Reshaping a three-helix binder on a flavin reductase-like domain

The target is a flavin reductase-like domain-containing protein from Bradyrhizobium. The surface covered by the binder is mostly a sheet of strands whose exposed side chains are largely nonpolar and aromatic, with polar and charged groups around the rim. The binder is a 90-residue minibinder: a short leading loop followed by three helices. Every structure and every outcome below was computed from predicted complexes; none was measured.

Target sequence: MRKLASSVVVITACSEGQKNGLTATSMCSLSTDPQSILICVNKDASATEIILQSRCFAVNVLAEHQQEIATLFSRPKLAPEQRFSGACWHELKSGAPILADALASLDCEVATHFLYGTHYVFIGRVLAMQSLEGLGLLYCNGQYRQLKESA

Starting binder sequence: GPPTFKFNPDMLEEFLQEVKEEFRNGDLSLEMALVKLFAAMVLLFIEAYPRLDEEKFEEYLKRKEEALENMSPEEMMEMLEELLEKLRNQ

Modelled complex:
Amino acid sequence: MRKLASSVVVITACSEGQKNGLTATSMCSLSTDPQSILICVNKDASATEIILQSRCFAVNVLAEHQQEIATLFSRPKLAPEQRFSGACWHELKSGAPILADALASLDCEVATHFLYGTHYVFIGRVLAMQSLEGLGLLYCNGQYRQLKESA
Amino acid sequence: GPPTFKFNPDMLEEFLQEVKEEFRNGDLSLEMALVKLFAAMVLLFIEAYPRLDEEKFEEYLKRKEEALENMSPEEMMEMLEELLEKLRNQ
Repeated sequence: MRKLASSVVVITACSEGQKNGLTATSMCSLSTDPQSILICVNKDASATEIILQSRCFAVNVLAEHQQEIATLFSRPKLAPEQRFSGACWHELKSGAPILADALASLDCEVATHFLYGTHYVFIGRVLAMQSLEGLGLLYCNGQYRQLKESA
Repeated sequence: GPPTFKFNPDMLEEFLQEVKEEFRNGDLSLEMALVKLFAAMVLLFIEAYPRLDEEKFEEYLKRKEEALENMSPEEMMEMLEELLEKLRNQ
């Protein structure tokens, strides 16, 4: 039997010099040509207004050693400077912050969005991407985990 | 022209299979499972009715959200299985 665990991502955006992000486990690939992905983001998250304004976002798939980054972007009251200061960030096409050593990063434009209850669903078209070899950071049973888990 | 948005039905099926497994494993809350189920239904509706006017689309969204409101875990799983079966028969 195969255990399933959610890959941990940091969703980032930047609008008019204002950047922020959030940790999530709600990304899914929808298509490979053109590449499209789906994310679900709480409507009140600090990055959500930035995504709405910029119509762009990046999904940074965290590597197994990047739990500290996941923690920083999951804290609701941390200033953006504190979240971004512990790692190297650059841009690809949209201006959304890209984590330099992420397992993968997908730089997206918003194709469409809609609201359900407390969450926006964003559908993104991938503008650019980067990736490295390695293992992803996982989240299950309320804990961050590596690919292989103790039984 | 209208925005081009396209999804692969096999990838949507895989998306819903992941929701099912994550929910069964306790890795996904009922709230988030419903969000993802709602998203899949809206995507299928948009693809099936690309020329629906704004008022009818908003009416669809409201009715569907109401249908999922207060849904039990068992009811959510039944609807998820029905949607998976529909996708498999395409």

On the target, L30, F114, Y116, V121 and I123 form much of the nonpolar surface, while K3, S6, R125 and N141 offer polar or charged partners. In the starting model, binder loop residues F5 and F7 covered I123 and L30, and N8 paired with L30 backbone to backbone. M11 and F15 on helix 1 lay over L30 and its neighbors. Helix 2 supplied V35, F38, A39, V42 and L43 to the center, and E65 and L68 on helix 3 met Y116. Each step below made its swaps on the running best, the best design up to that point.

Step 1. The swaps were E18->R on helix 1 and D27->E in the loop before helix 2. E18 had no steady target contact; D27 touched C140 and hydrogen-bonded to the backbone of N141. Following E18->R + D27->E, this binder was predicted to bind the target more tightly, and it became the running best. R18 now touched L4 and hydrogen-bonded to S6 and the backbone of A5, while E27 moved to K3. Opposite charges on E27 and K3 may have helped, though the two swaps were not separated.

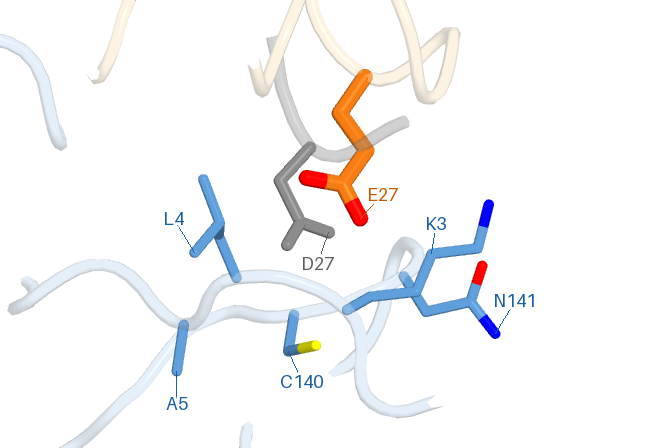
D27->E near target residues K3, L4, A5, C140 and N141, with the old side chain gray, the new one orange and the target's residues blue. In every panel, a dashed line is a polar contact in that particular model; only those that persist from model to model count as bonds in the text.

Step 2. Four swaps came together: T4->D, E27->Q, V35->M and F38->I. T4 lightly touched A111 and R125, E27 met K3, V35 covered Y116 and H119, and F38 sat against F114 and Y116. With these in place, predicted binding was far weaker than for the running best, which stayed as it was. The model placed the new side chains too uncertainly to read their contacts. One plausible loss is the aromatic ring of F38, which had faced two aromatic target residues.

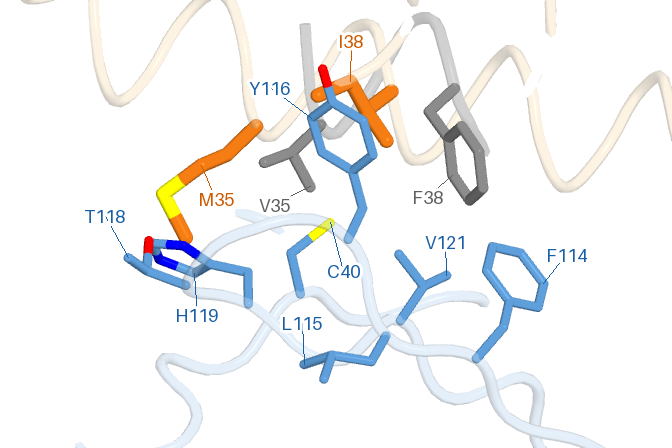
V35->M and F38->I laid onto the earlier design's pose, near target residues C40, F114, Y116 and H119.

Step 3. The swaps were N8->T, F15->L and F38->N. N8 held the backbone pairing with L30, F15 covered C28 and L38, and F38 again lay against F114 and Y116. The trio likely disfavored complex formation, by a large predicted margin, and was not carried forward. No dependable placement emerged for the new residues. Polar asparagine is probably a poor match for the F114 and Y116 surface, but its share of the loss is unknown.

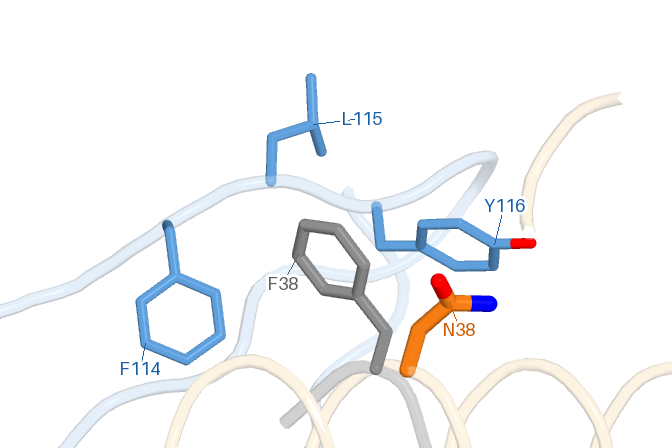
F38->N laid onto the earlier design's pose, near target residues F114, L115 and Y116.

Step 4. The swaps were E27->D, K36->Q and E69->K. E27 touched K3, K36 on helix 2 only grazed S26 and C40, and E69 on helix 3 had no steady contact. Following these swaps, this binder was predicted to bind the target much less tightly, so the running best was kept. The new contacts could not be read with confidence. Aspartate keeps the negative charge but is shorter than glutamate, which may have weakened the approach to K3.

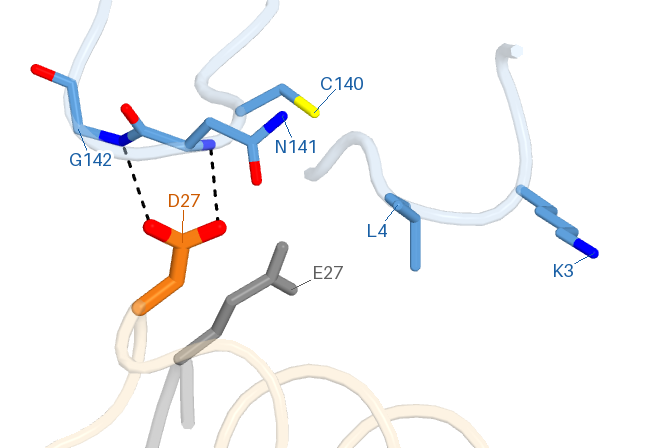
E27->D near target residues K3, L4, C140, N141 and G142.

Step 5. The swaps were T4->Q, N8->T, R18->Y and F38->I. T4 grazed A111 and R125, N8 paired with the L30 backbone, R18 reached L4, A5 and S6, and F38 covered F114 and Y116. With all four in place, predicted binding was far weaker than for the running best, which did not change. The modelled interface was too uncertain to assign new contacts. Replacing R18 removed a positive charge and replacing F38 removed an aromatic ring; either could have contributed.

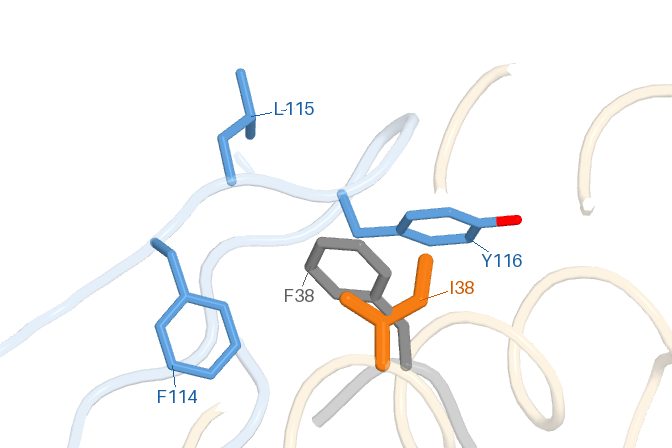
F38->I laid onto the earlier design's pose, near target residues F114, L115 and Y116.

Step 6. The swaps were T4->N, L34->R and K36->Y. T4 and K36 made only light contacts, with A111 and R125 and with S26 and C40 respectively, while L34 on helix 2 lay against Y116. T4->N + L34->R + K36->Y likely favored complex formation, and the design was carried forward as the new running best. N4 now touched R125 and hydrogen-bonded to it through its own backbone, R34 kept its contact with Y116, and Y36 covered C40. R18 lost its bond to the A5 backbone. The larger aromatic surface of Y36 may have helped, but the swaps were tested only together.

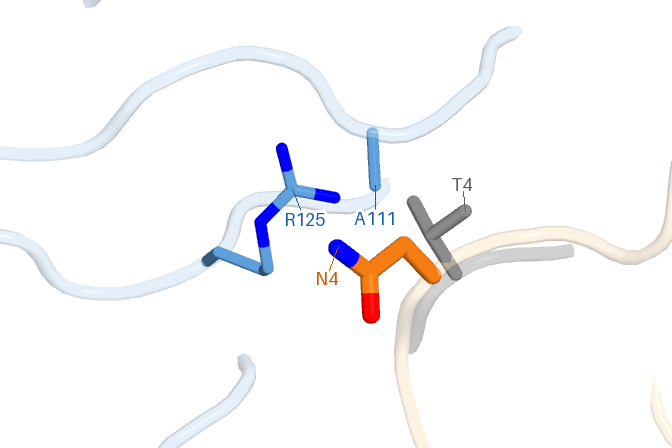
T4->N near target residues A111 and R125.

Step 7. The swaps were K6->N, M11->K, E65->Q and L68->F. K6 hydrogen-bonded to S36 through its backbone, M11 covered S29, S31 and T32, E65 touched Y116 and bonded to the backbone of G117, and L68 touched Y116. Following these swaps, this binder was predicted to bind the target less tightly, and the running best stayed. K11 only grazed S29 and L30, N6 lost the S36 bond, Q65 lost the G117 bond, and F68 met Y116 lightly. P3 gained contact with A111. A charged lysine probably suits the position 11 surface less well than methionine.

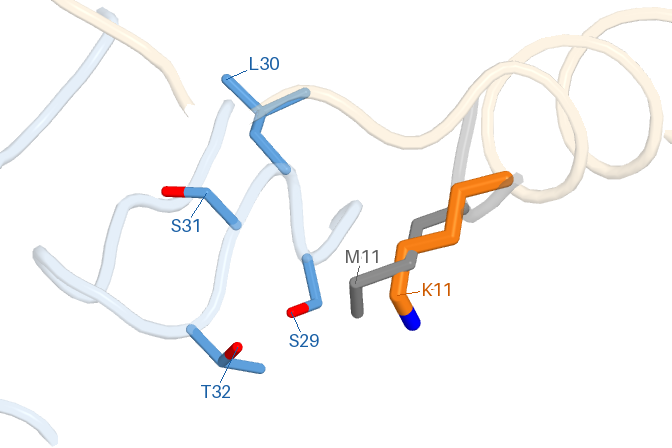
M11->K near target residues S29, L30, S31 and T32.

Step 8. The swaps were E27->L, F38->H and E65->Q. E27 now formed a salt bridge with K3, F38 covered F114 and Y116, and E65 held Y116 and the G117 backbone. With these in place, predicted binding was far weaker than for the running best, which was retained. The new contacts were not reliably modelled. Leucine cannot form a salt bridge with K3, a likely part of the loss.

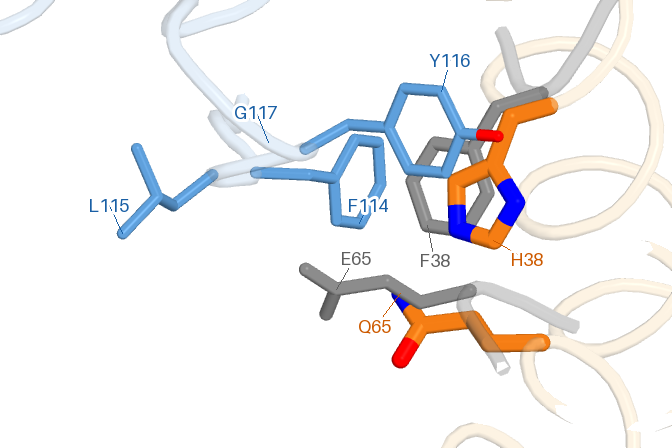
F38->H and E65->Q near target residues F114, L115, Y116 and G117.

Step 9. The swaps were F5->L, K6->R, E65->Q and E69->Y. F5 covered A111, T112 and I123; K6 bonded to S36 through its backbone; E65 held Y116 and the G117 backbone; and E69 touched Y116. The set likely disfavored complex formation, with a large predicted drop, and was set aside. L5 kept only I123, R6 merely grazed S31, and Q65 bonded to the L115 backbone instead of G117's. Y69 gained a backbone hydrogen bond to Y116. The smaller leucine probably covers less of the target than phenylalanine did.

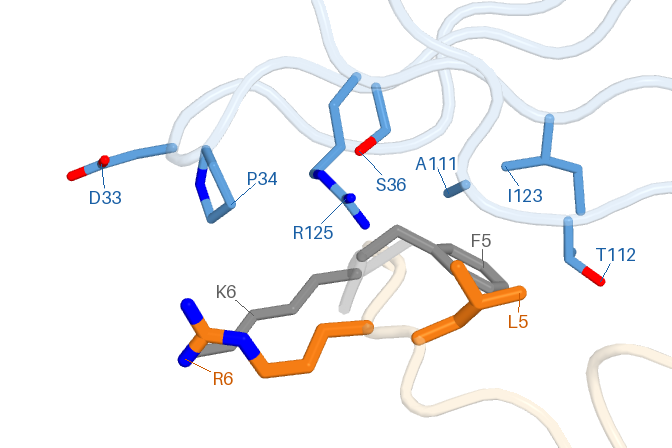
F5->L and K6->R near target residues S36, A111, T112, I123 and R125.

Step 10. The swaps were F5->L, F7->N, M11->E and L68->Y. F5 covered A111, T112 and I123, F7 lay on L30, M11 touched S29, S31 and T32, and L68 met Y116. Following them, this binder was predicted to bind the target far less tightly, leaving the running best in place. L5 kept only I123, E11 kept only S31, and N7 and Y68 made light contacts. The N8 pairing with L30 also vanished. Y36 gained contacts with L38 and the S26 backbone, but these did not offset the rest. Charged or polar groups at 7 and 11 probably fit poorly beside L30.

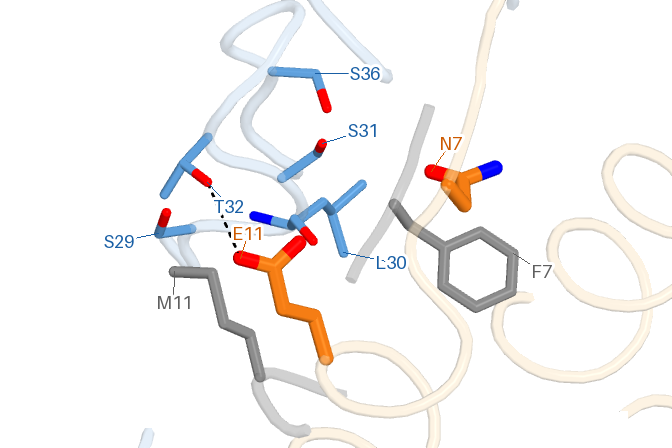
M11->E and F7->N near target residues S29, L30, S31, T32 and S36.

Step 11. The swaps were F5->L, K6->Y, F15->Y and R18->K. F5 covered A111, T112 and I123, K6 bonded to S36 through its backbone, F15 touched C28, and R18 no longer had a steady contact. With the four in place, predicted binding was far weaker than for the running best, which stood. No trustworthy contacts could be read for the new residues, so the cause remains open.

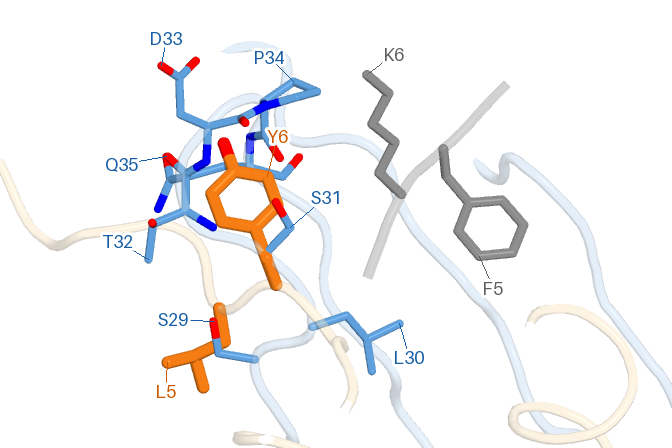
K6->Y and F5->L laid onto the earlier design's pose, near target residues L30, S31, D33 and P34.

Step 12. The swaps were F38->Y and A39->V, neighbors on helix 2. F38 covered F114 and Y116; A39 covered F114 and V121. The pair likely disfavored complex formation, by a wide predicted margin, and was not kept. Y38 held only Y116, and V39 touched L38 and V121, so both positions lost F114. F5 also lost A111 and T112, and N4 its bond to R125. The added hydroxyl of tyrosine or the extra bulk of valine may have disturbed a close fit.

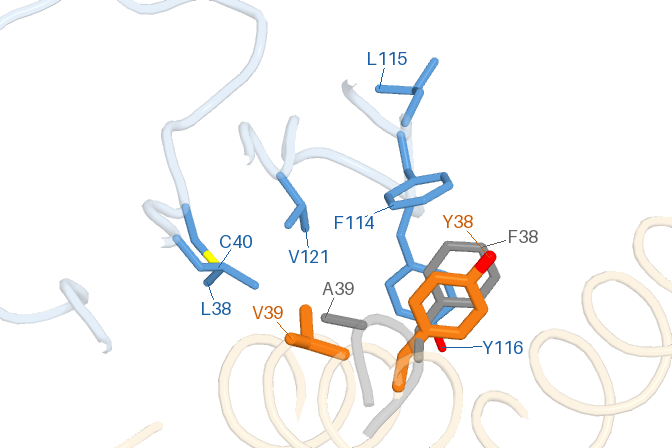
A39->V and F38->Y near target residues L38, F114, Y116 and V121.

Step 13. The swaps were P3->I, F7->I, M11->L and I46->L. P3 and I46 had no steady target contact, F7 lay on L30, and M11 touched S29, S31 and T32. Following these swaps, this binder was predicted to bind the target more tightly, and it became the running best. L11 touched S29, I7 grazed L30, and I3 grazed T112 and I123. F5 moved onto L30, S31 and P34, giving up A111 and T112, while N4 lost its bond to R125. These mixed contacts do not clearly explain the gain, although all four new residues are nonpolar.

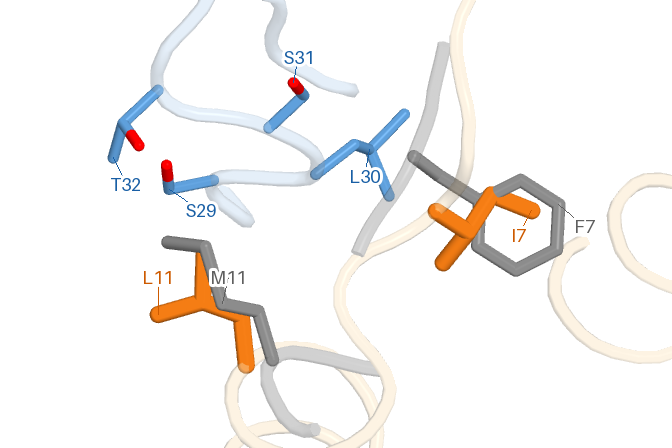
M11->L and F7->I near target residues S29, L30, S31 and T32.

Step 14. The swaps were P9->I, E22->Q, A40->I and L68->F. P9 and A40 had no steady target contact, E22 hydrogen-bonded to S6, and L68 lay on Y116. With these in place, predicted binding was stronger than for the running best, so the design replaced it. Q22 only grazed S6, and F68 kept Y116. F15 gained L38 and L61 gained F114, while F5 let go of L30 and S31 and R18 of L4. The added nonpolar contacts may outweigh the losses, but no single swap can be credited.

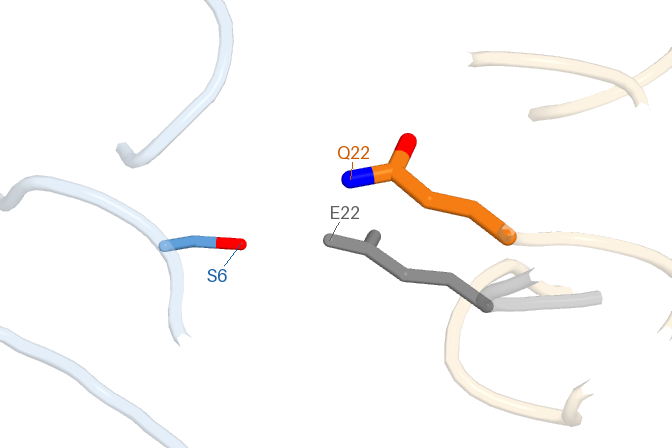
E22->Q near target residue S6.

Step 15. The swaps were F5->M, R34->M, F57->W and L61->Q. F5 covered I123, R34 grazed Y116, F57 on helix 3 grazed T112 and F114, and L61 lay on F114. The group likely disfavored complex formation, by a large predicted margin, and the running best was unchanged. M5 kept I123 and added S36, M34 still grazed Y116, W57 lost its contacts, and Q61 only brushed F114. Polar glutamine is probably less suited than leucine to F114.

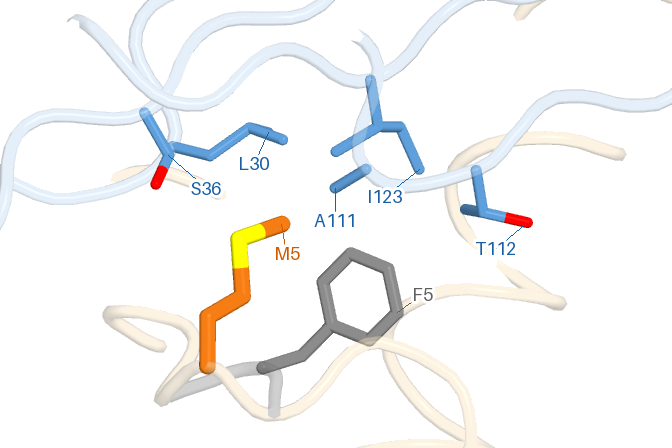
F5->M near target residues L30, S36, A111, T112 and I123.

Step 16. The swaps were L11->Q and E21->A, both on helix 1. L11 covered S29, L30 and S31, and E21 touched L4. Following L11->Q + E21->A, this binder was predicted to bind the target far less tightly, so neither swap was carried forward. Q11 grazed only S31, A21 grazed L4, and F15 lost L38. Replacing nonpolar leucine with a polar side chain probably cost contact with L30, while alanine is simply smaller than glutamate.

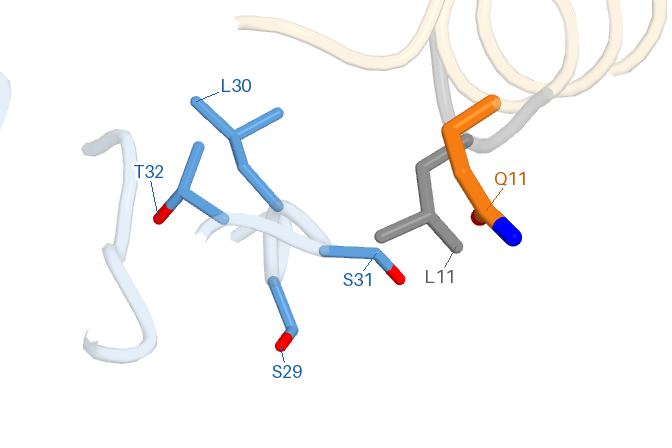
L11->Q near target residues S29, L30, S31 and T32.

Step 17. The swaps were L11->S and G26->D. L11 covered S29, L30 and S31; G26, in the loop after helix 1, had no steady contact. With both in place, predicted binding was far weaker than for the running best, which remained. S11 kept only S31, and D26 made no steady contact. Serine is small and polar, a likely reason for the lost coverage, though G26->D may also have mattered.

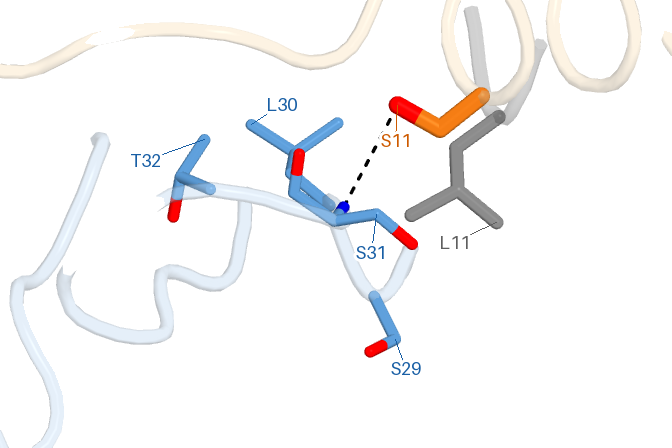
L11->S near target residues S29, L30, S31 and T32.

The overall best was therefore the design from step 14, with predicted binding far stronger than the start's.

Final binder sequence: GPINFKINIDLLEEFLQRVKEQFRNGELSLEMARVYLFAIMVLLFLEAYPRLDEEKFEEYLKRKEEAFENMSPEEMMEMLEELLEKLRNQ

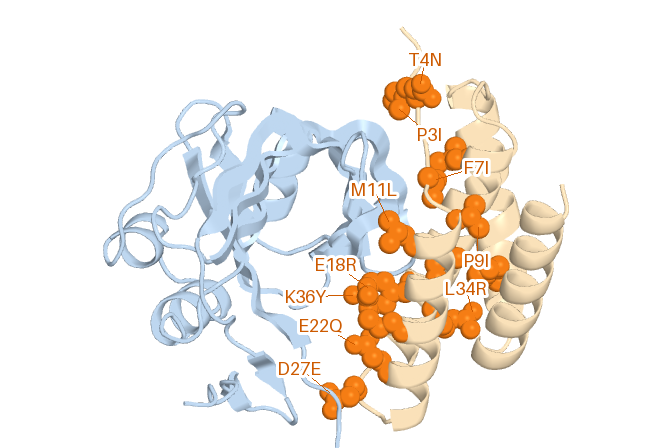
The whole final complex, with the target pale blue, the binder pale orange and the side chains that differ from the start shown as orange spheres.

What this target wants from a binder, as far as the predictions go, is a nonpolar center with a few well-placed polar contacts at its rim. On helix 2, they favor keeping phenylalanine at 38 against the target's F114 and Y116: isoleucine, asparagine, histidine and tyrosine all appeared in designs that fared far worse, though always with other swaps. V35, A39, V42 and L43 complete that center. In the leading loop, phenylalanine at 5 is favored over leucine or methionine, again with companion swaps in every test.

Position 11 on helix 1 gives the broadest comparison. Methionine and then leucine served in running bests, while lysine, glutamate, glutamine and serine all came with losses, so a sizable nonpolar side chain is favored facing S29, L30 and S31. F15 beside it should likewise stay large and aromatic. On helix 3, leucine at 61 suits F114, and position 68 accepts leucine or phenylalanine against Y116, although phenylalanine there appeared in both a weaker and a stronger design.

At the rim, the predictions favor glutamate at 27 near K3 and at 65 near Y116, where glutamine came only with losses. The N8 backbone pairing with L30 is also worth preserving. What to avoid is charge or small polar groups over L30, and loss of aromatic surface at F114 and Y116. Because most swaps were made in groups, these are leanings to test one at a time, not settled rules.